Side-chain chemistry at an antibody interface with a Caulobacter DUF6894 protein

The site considered here, on a DUF6894 domain-containing protein from Caulobacter, mixes aliphatic side chains with carboxylates across helical and strand surfaces. A binder must therefore cover nonpolar groups while compensating nearby charges for the water they lose. An antibody Fv is edited against this surface, each trial starting from the best variant so far, called the working design. All structures and binding effects described here come from computation, not experiment.

Target sequence, possibly one domain of the protein: MTTFHFDIDSDGAATTEQVDAADAPAAIRQALLLVSEILRDHALCDHTAISLRISVRSQDEQVVWQGSARGLQPVVEDNDVKDPGETRADRPGSNPL

Starting Fv: VH: QVQLQESGPGLVKPSETLSLTCTVSGFSISVHHLHWVRQAPGKGLEWLGVIFSGGSTNYNTPFTSRLTISVDTSKNQFSLKLSSVTAADTAVYYCARGFISTLSHWGQGTLVTVSS VL: EIVLTQSPDFQSVTPKEKVTITCRASQSVGSYLHWYQQKPDQSPKLLIKHASQSASGIPSRFSGSGSGTDFTLTINSLEAEDAATYYCQQSDSYPYTFGQGTKLEIK

Computed backbone of the complex, before any changes:
Amino acid sequence: MTTFHFDIDSDGAATTEQVDAADAPAAIRQALLLVSEILRDHALCDHTAISLRISVRSQDEQVVWQGSARGLQPVVEDNDVKDPGETRADRPGSNPL
Amino acid sequence: QVQLQESGPGLVKPSETLSLTCTVSGFSISVHHLHWVRQAPGKGLEWLGVIFSGGSTNYNTPFTSRLTISVDTSKNQFSLKLSSVTAADTAVYYCARGFISTLSHWGQGTLVTVSS
Amino acid sequence: EIVLTQSPDFQSVTPKEKVTITCRASQSVGSYLHWYQQKPDQSPKLLIKHASQSASGIPSRFSGSGSGTDFTLTINSLEAEDAATYYCQQSDSYPYTFGQGTKLEIK
């Protein structure tokens, strides 16, 4: 078992967590599980926007894996402008993530 | 060090509201969830619910009408309220840290007895 | 709701013997199955996560296996301090559920 550090920025909240794993592939699997849990949490809470960045660092400070997930619900202020030349605002609101 | 500590009254009268606090330290609530689990004397573990980092909750089905889990991030405290209690709600109540799909750290538990 | 059924409910065992505890899920939980140890008058302690990964600080005599619906916790050489109740728990879907528990006692 060796110590890895997960540097996590979830919706602007940054933290570092220590995670023990047998090797880097095992630590990366745990990082993938963490990403999955955060995405599941957003889906269960009807949070359609997400900004997630994770880095896995070994104990010698080498980044051995990085991942990110990004979904943004567009905020469009020009939808009350009836100007034919502009990008028209949204749409009945289906944002994929 | 990750620490969780339950506190609250050990005796609650039937029909009243059971109210507990979990004080946490040593971890970031931005990537962790807080779960409540109980154990009736001599019985198994029963999951009650979770509060996510954003404040949303998911409750076990029998408790959806009676259970409230909340958080005060400024105090690193989570709360459990269970209304309209009966003797069947007598149990040891645990708070537990959720991390990477597991209940990785548990408080010591607090016994709540529902009795007249 | 996913029901987890453990077997056996109770087992009296001799030190140094191999112990096997099973957990069966009512539907597939993939690898989202975890094992906890609870000694008398103590809080549960995470032993095995994600079916087969040891939690930090857990003795190597504890191992887990399985996926989908059938899972096993193995204690390869039982120690006296392993007398406890063992629970499986799934995190594949809410609500989280626990098995009914398996109590191990020392002969």

The prefixes H: and L: mark the binder's heavy and light chains, and unprefixed residues belong to the target. Numbering runs sequentially along each chain and follows no antibody convention.

(1) The first trial is H:H32K + H:I100M + L:S91E. Initially, H:His32 rests against Glu17, while H:Ile100 in CDR-H3 contacts Gln30, Leu33 and Leu34. The backbones of H:Ile100 and L:Ser91 hydrogen-bond to Glu37 and Arg40, respectively. The variant ranks worse, so the starting Fv remains the working design. No reliable bound arrangement emerges, and the loss cannot be traced to one edit.

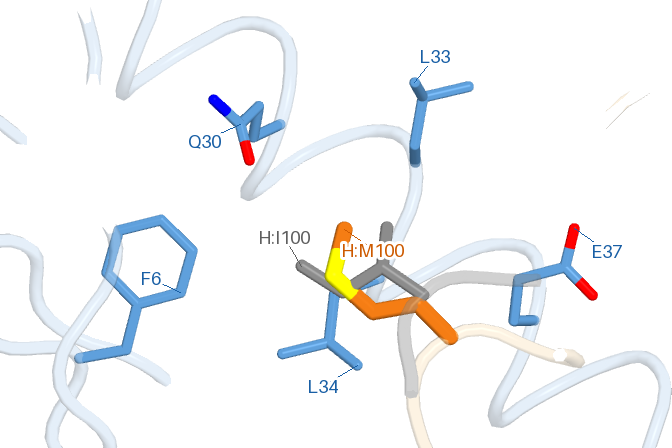
H:I100M beside Gln30, Leu33 and Leu34, with the old side chain gray, the new one orange and target residues blue. Dashes in these pictures mark polar contacts in a single prediction; the text follows the consensus of the predictions, so the two can differ.

(2) H:H32F + H:G54M alters the histidine beside Glu17 and a CDR-H2 glycine that has no lasting contact. The pair is predicted to be beneficial and enters the working design. H:Phe32 covers Thr15 as well as Glu17, and H:Met54 reaches His42 and His47. Both probably bury additional surface, the flexible thioether being well suited to lie against imidazole rings, but their contributions cannot be separated.

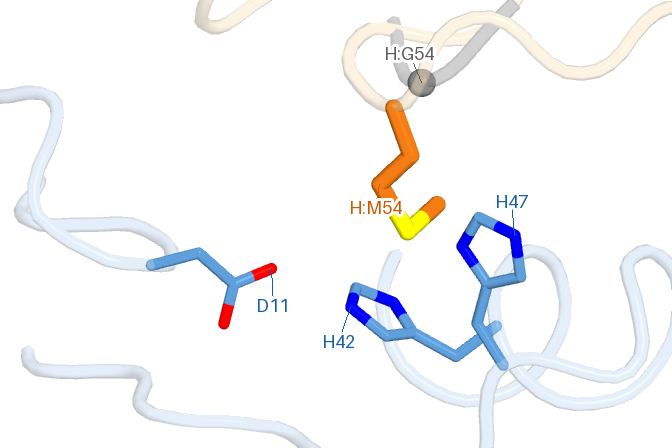
H:G54M with Asp11, His42 and His47.

(3) In H:M54H + L:S91E, the methionine against His42 and His47 is replaced along with the serine whose backbone bonds to Arg40. This variant ranks far worse and is discarded. It cannot be placed on the target with confidence. L:S91E has now appeared in two unfavorable combinations, which casts suspicion on it despite the nearby positive charge, although losing the methionine may also matter.

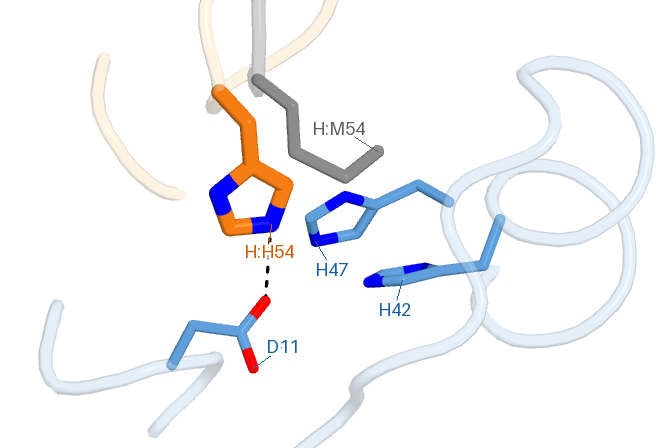
H:M54H near Asp11, His42 and His47.

(4) H:F52Y + L:H50Y puts tyrosines where H:Phe52 meets Asp41 and Cys45 and where L:His50 meets Leu33. The predicted effect is neutral, and neither edit is kept. The Fv shifts, leaving H:Tyr52 on Asp41 and L:Tyr50 on Gln30. H:His33 trades its hydrogen bond to Asp41 for one to Glu37, while H:Met54 picks up Asp41, so gains and losses plausibly cancel.

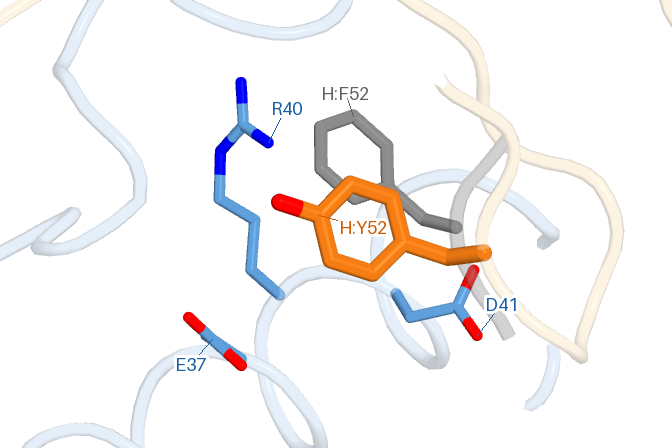
H:F52Y with Glu37, Arg40 and Asp41, the old binder superimposed on the new pose.

(5) H:V31W + L:Y94N enlarges a valine lying on Ala13 and Thr15 and shortens a tyrosine that hydrogen-bonds to Asp41 and touches Leu44. The combination underperforms in silico and is set aside. Without a dependable model of the complex, crowding by the indole and loss of the tyrosine's contacts are both conjecture.

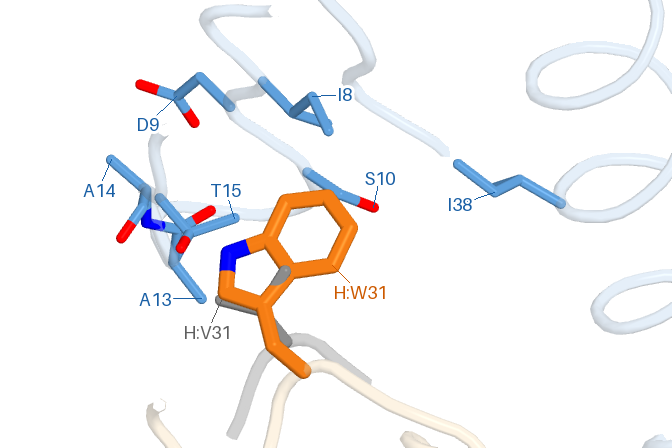
H:V31W among target residues including Ile8, Ala13 and Thr15.

(6) The single edit H:S104D changes a CDR-H3 serine with no persistent target partner. It ranks about level with the working design, which is retained. The aspartate finds no partner either, suggesting that its charge lies too far from the target to matter.

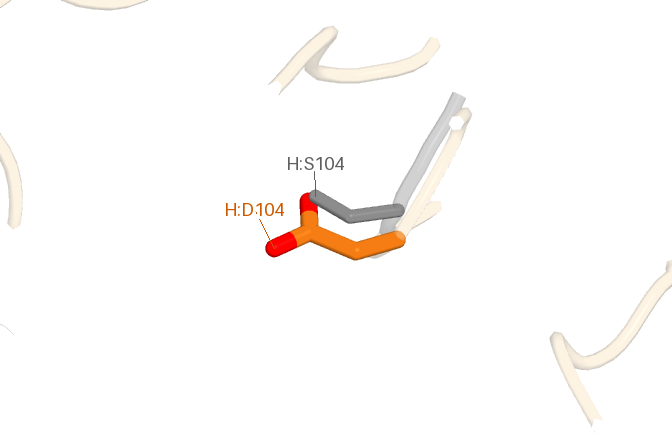
H:S104D, with no target residue close enough to draw.

(7) H:F32S + H:S56I + H:R97Y replaces the phenylalanine on Thr15 and Glu17, a serine against Cys45, and an arginine salt-bridged to Glu17. The set is predicted to be strongly deleterious and is not adopted. No trustworthy pose is available. Removing two partners of Glu17 at once is a plausible cause, though the bulkier isoleucine may contribute.

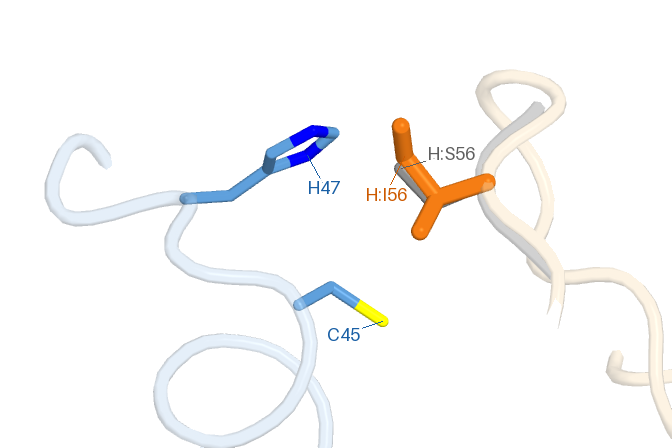
H:S56I near Cys45 and His47, the variant superimposed on the earlier design's pose.

(8) L:A55L enlarges a CDR-L2 alanine that makes no regular contact with the target. The ranking is essentially unchanged, and the working design keeps alanine. Leucine also stays clear of the target, so its extra nonpolar surface presumably has nothing to cover.

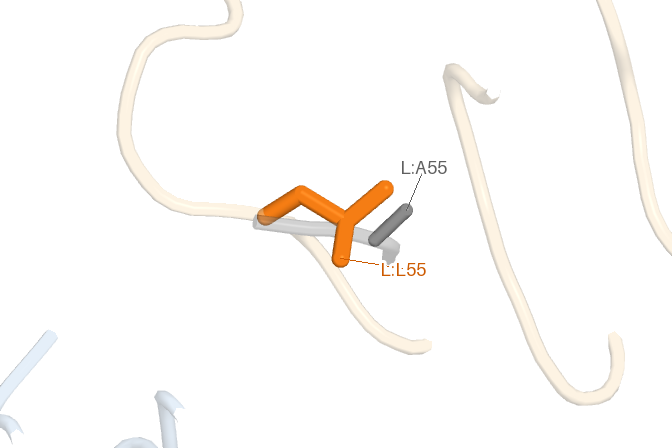
L:A55L, with no target residue within drawing range.

(9) H:F32R exchanges the ring lying over Thr15 and Glu17 for a cation. The edit is predicted to be neutral, and phenylalanine stays. H:Arg32 lies along Glu17 and forms a salt bridge with it, but gives up Thr15. Ion pairing and broader aromatic contact thus appear roughly interchangeable here.

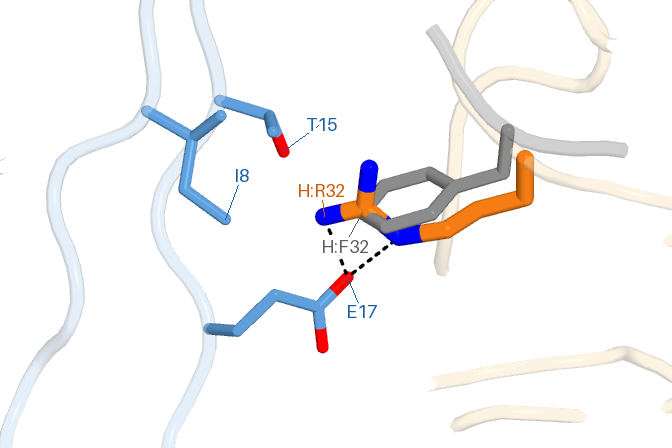
H:F32R with Ile8, Thr15 and Glu17.

(10) H:N58D + H:S101R + L:A55L changes three little-engaged residues: H:Ser101 only grazes Glu37, and the others have no stable contact. The variant ranks far better and becomes the working design. H:Arg101 lies against Leu33 and forms a salt bridge with Glu37, H:Asp58 remains unengaged, and L:Leu55 brushes Met1 and Asp20. Nearby, L:Lys49 and L:Ser56 gain hydrogen bonds to Asp20. Arginine is the likeliest contributor, since its aliphatic stem and charged tip match neighboring leucine and glutamate, and L:A55L alone is neutral. The trial does not, however, isolate it.

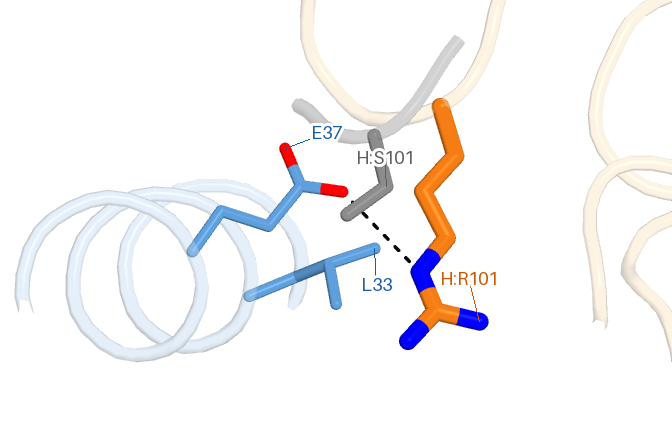
H:S101R with Leu33 and Glu37.

(11) H:F52L + H:F99P + L:S54D removes two aromatic rings and adds an acid. H:Phe52 sits on Asp41 and Leu44, H:Phe99 spans Ile8, Glu17, Val19 and Leu34, and L:Ser54 skims Met1 and Asp20. The result underperforms by a wide margin in silico and is dropped. H:Leu52 keeps only Asp41, while H:Pro99 and L:Asp54 make marginal contact with Leu34 and Met1, respectively. Losing the ring that bridges strand and helix is probably costly, and proline may also distort CDR-H3.

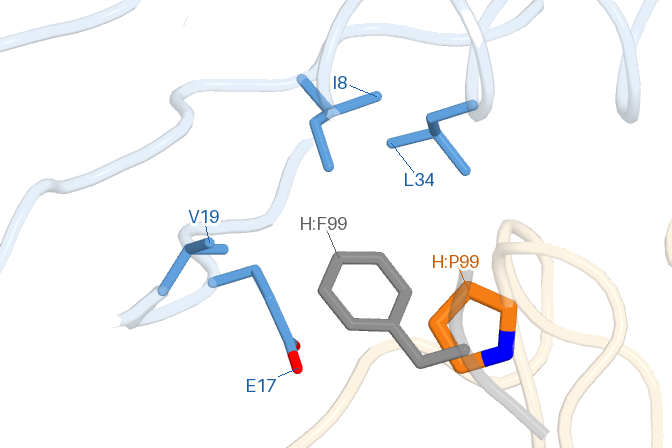
H:F99P with Ile8, Glu17, Val19 and Leu34.

(12) H:I100E substitutes glutamate for the isoleucine that now contacts Phe6, Gln30, Leu33 and Leu34. On its own, this edit ranks far worse, so isoleucine is retained. H:Glu100 abandons those partners and touches only Val19. The likely explanation is that this largely nonpolar patch cannot repay the cost of dehydrating a carboxylate.

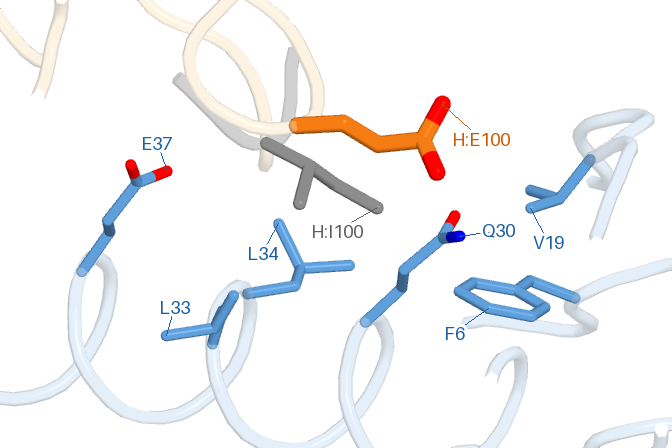
H:I100E among target residues including Phe6, Val19, Leu33 and Leu34.

(13) H:F99Y adds a hydroxyl to the ring seated among Ile8, Glu17, Val19 and Leu34. It is predicted to be deleterious and is not carried forward. Tyrosine keeps Glu17 and hydrogen-bonds to Gln30 but loses the aliphatic partners, while H:Arg101 leaves Leu33 and approaches the like-charged Arg40. Accommodating the hydroxyl seems to cost more in packing than the new bond returns.

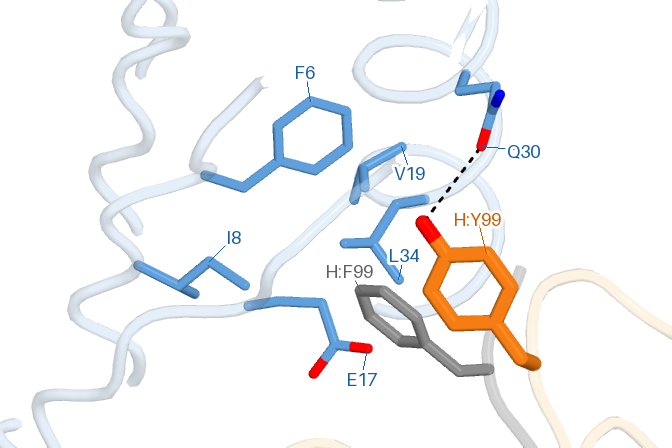
H:F99Y with Ile8, Glu17, Val19, Gln30 and Leu34.

(14) H:H33D + H:M54G replaces a histidine that touches Glu37 and hydrogen-bonds to Asp41, together with the methionine now covering Asp41, His42, Cys45 and His47. The pair ranks far worse, leaving the working design unchanged. H:Asp33 forms a salt bridge with Arg40 but sits near both Glu37 and Asp41, and glycine scarcely reaches Asp41 and Cys45. Charge repulsion and lost packing could each account for the decline.

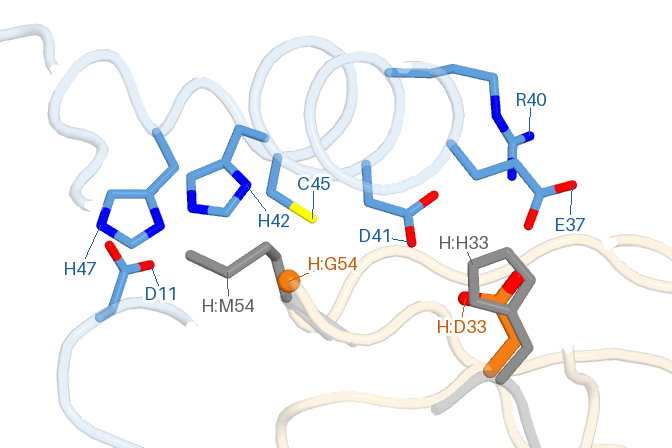
H:M54G and H:H33D with Glu37, Arg40, Asp41, His42, Cys45 and His47.

(15) H:H33S + H:F52T + H:R101S installs small hydroxyl side chains in place of the histidine on Glu37 and Asp41, the phenylalanine on Asp41 and Leu44, and the arginine on Leu33 and Glu37. A strongly deleterious effect is predicted, and none is kept. H:Ser33 loses contact, H:Thr52 retains only Asp41, and backbone hydrogen bonds from H:Ile100 and H:Ser101 replace the salt bridge to Glu37. These bonds apparently cannot offset the reduced side-chain coverage of the helix.

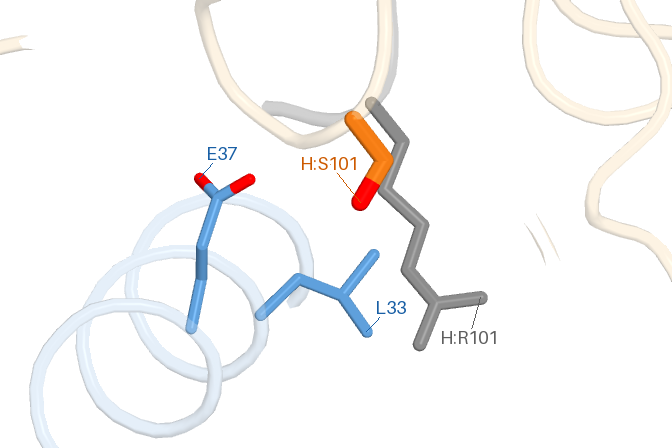
H:R101S with Leu33 and Glu37.

(16) H:S30R lengthens a CDR-H1 serine that lightly touches Ala13. The variant outperforms the working design in silico and replaces it. H:Arg30 rests on Ala13 and hydrogen-bonds to the backbone of Asp11, while H:Ser56 gains a bond to the backbone of Leu44. The benefit probably reflects reach and hydrogen-bond donation, as no salt bridge to Asp11 is seen.

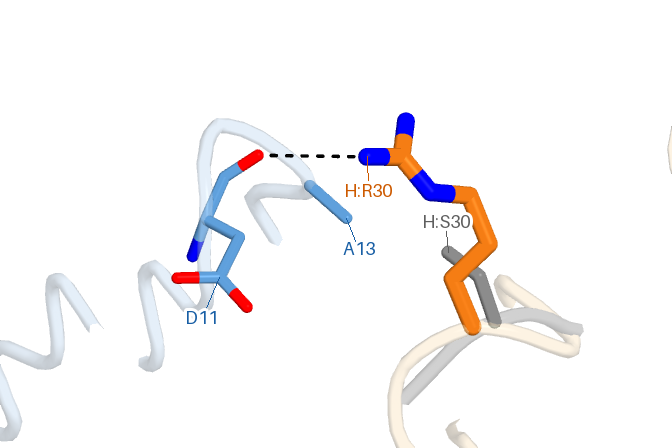
H:S30R with Asp11 and Ala13.

The best design overall carries H:S30R + H:H32F + H:G54M + H:N58D + H:S101R + L:A55L. It ranks far better than the starting Fv, and its interface is predicted with confidence.

Final Fv: VH: QVQLQESGPGLVKPSETLSLTCTVSGFSIRVFHLHWVRQAPGKGLEWLGVIFSMGSTDYNTPFTSRLTISVDTSKNQFSLKLSSVTAADTAVYYCARGFIRTLSHWGQGTLVTVSS VL: EIVLTQSPDFQSVTPKEKVTITCRASQSVGSYLHWYQQKPDQSPKLLIKHASQSLSGIPSRFSGSGSGTDFTLTINSLEAEDAATYYCQQSDSYPYTFGQGTKLEIK

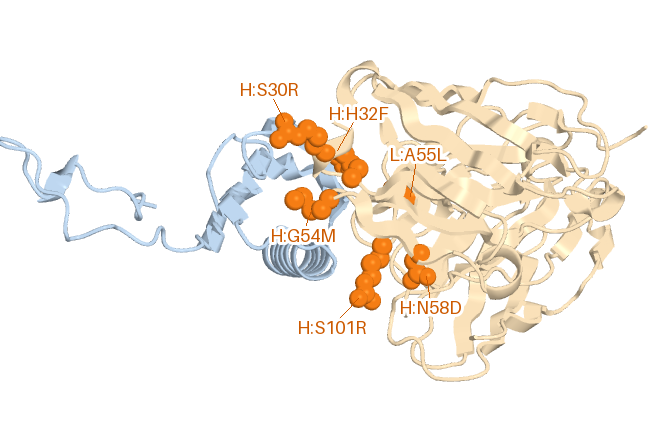
The whole final complex, with the target pale blue, the binder pale orange and side chains that differ from the start as orange spheres.

The predictions favor a nonpolar CDR-H3 center surrounded by partners for the target's acids. The clearest evidence supports H:Phe99 among Ile8, Val19 and Leu34, and H:Ile100 against Phe6, Leu33 and Leu34. At the edge, a long hydrogen-bond donor, H:Arg30, is favored in its own right.

Combined edits support, less directly, the cations H:Arg97 and H:Arg101 opposite Glu17 and Glu37, the hydrogen bond from H:His33 to Asp41, an aromatic ring at H:52, and flexible H:Met54 against His42 and His47. Position H:32 accepts phenylalanine or arginine, and the light chain supplies hydrogen bonds to Asp20 and Gln30.

The predictions disfavor a hydroxyl on the H:99 ring and a carboxylate at H:100. More tentatively, they argue against acids at H:33 or L:91 and against shrinking the side chains that cover the helix. Isolated edits beyond the target's reach are expected to change little.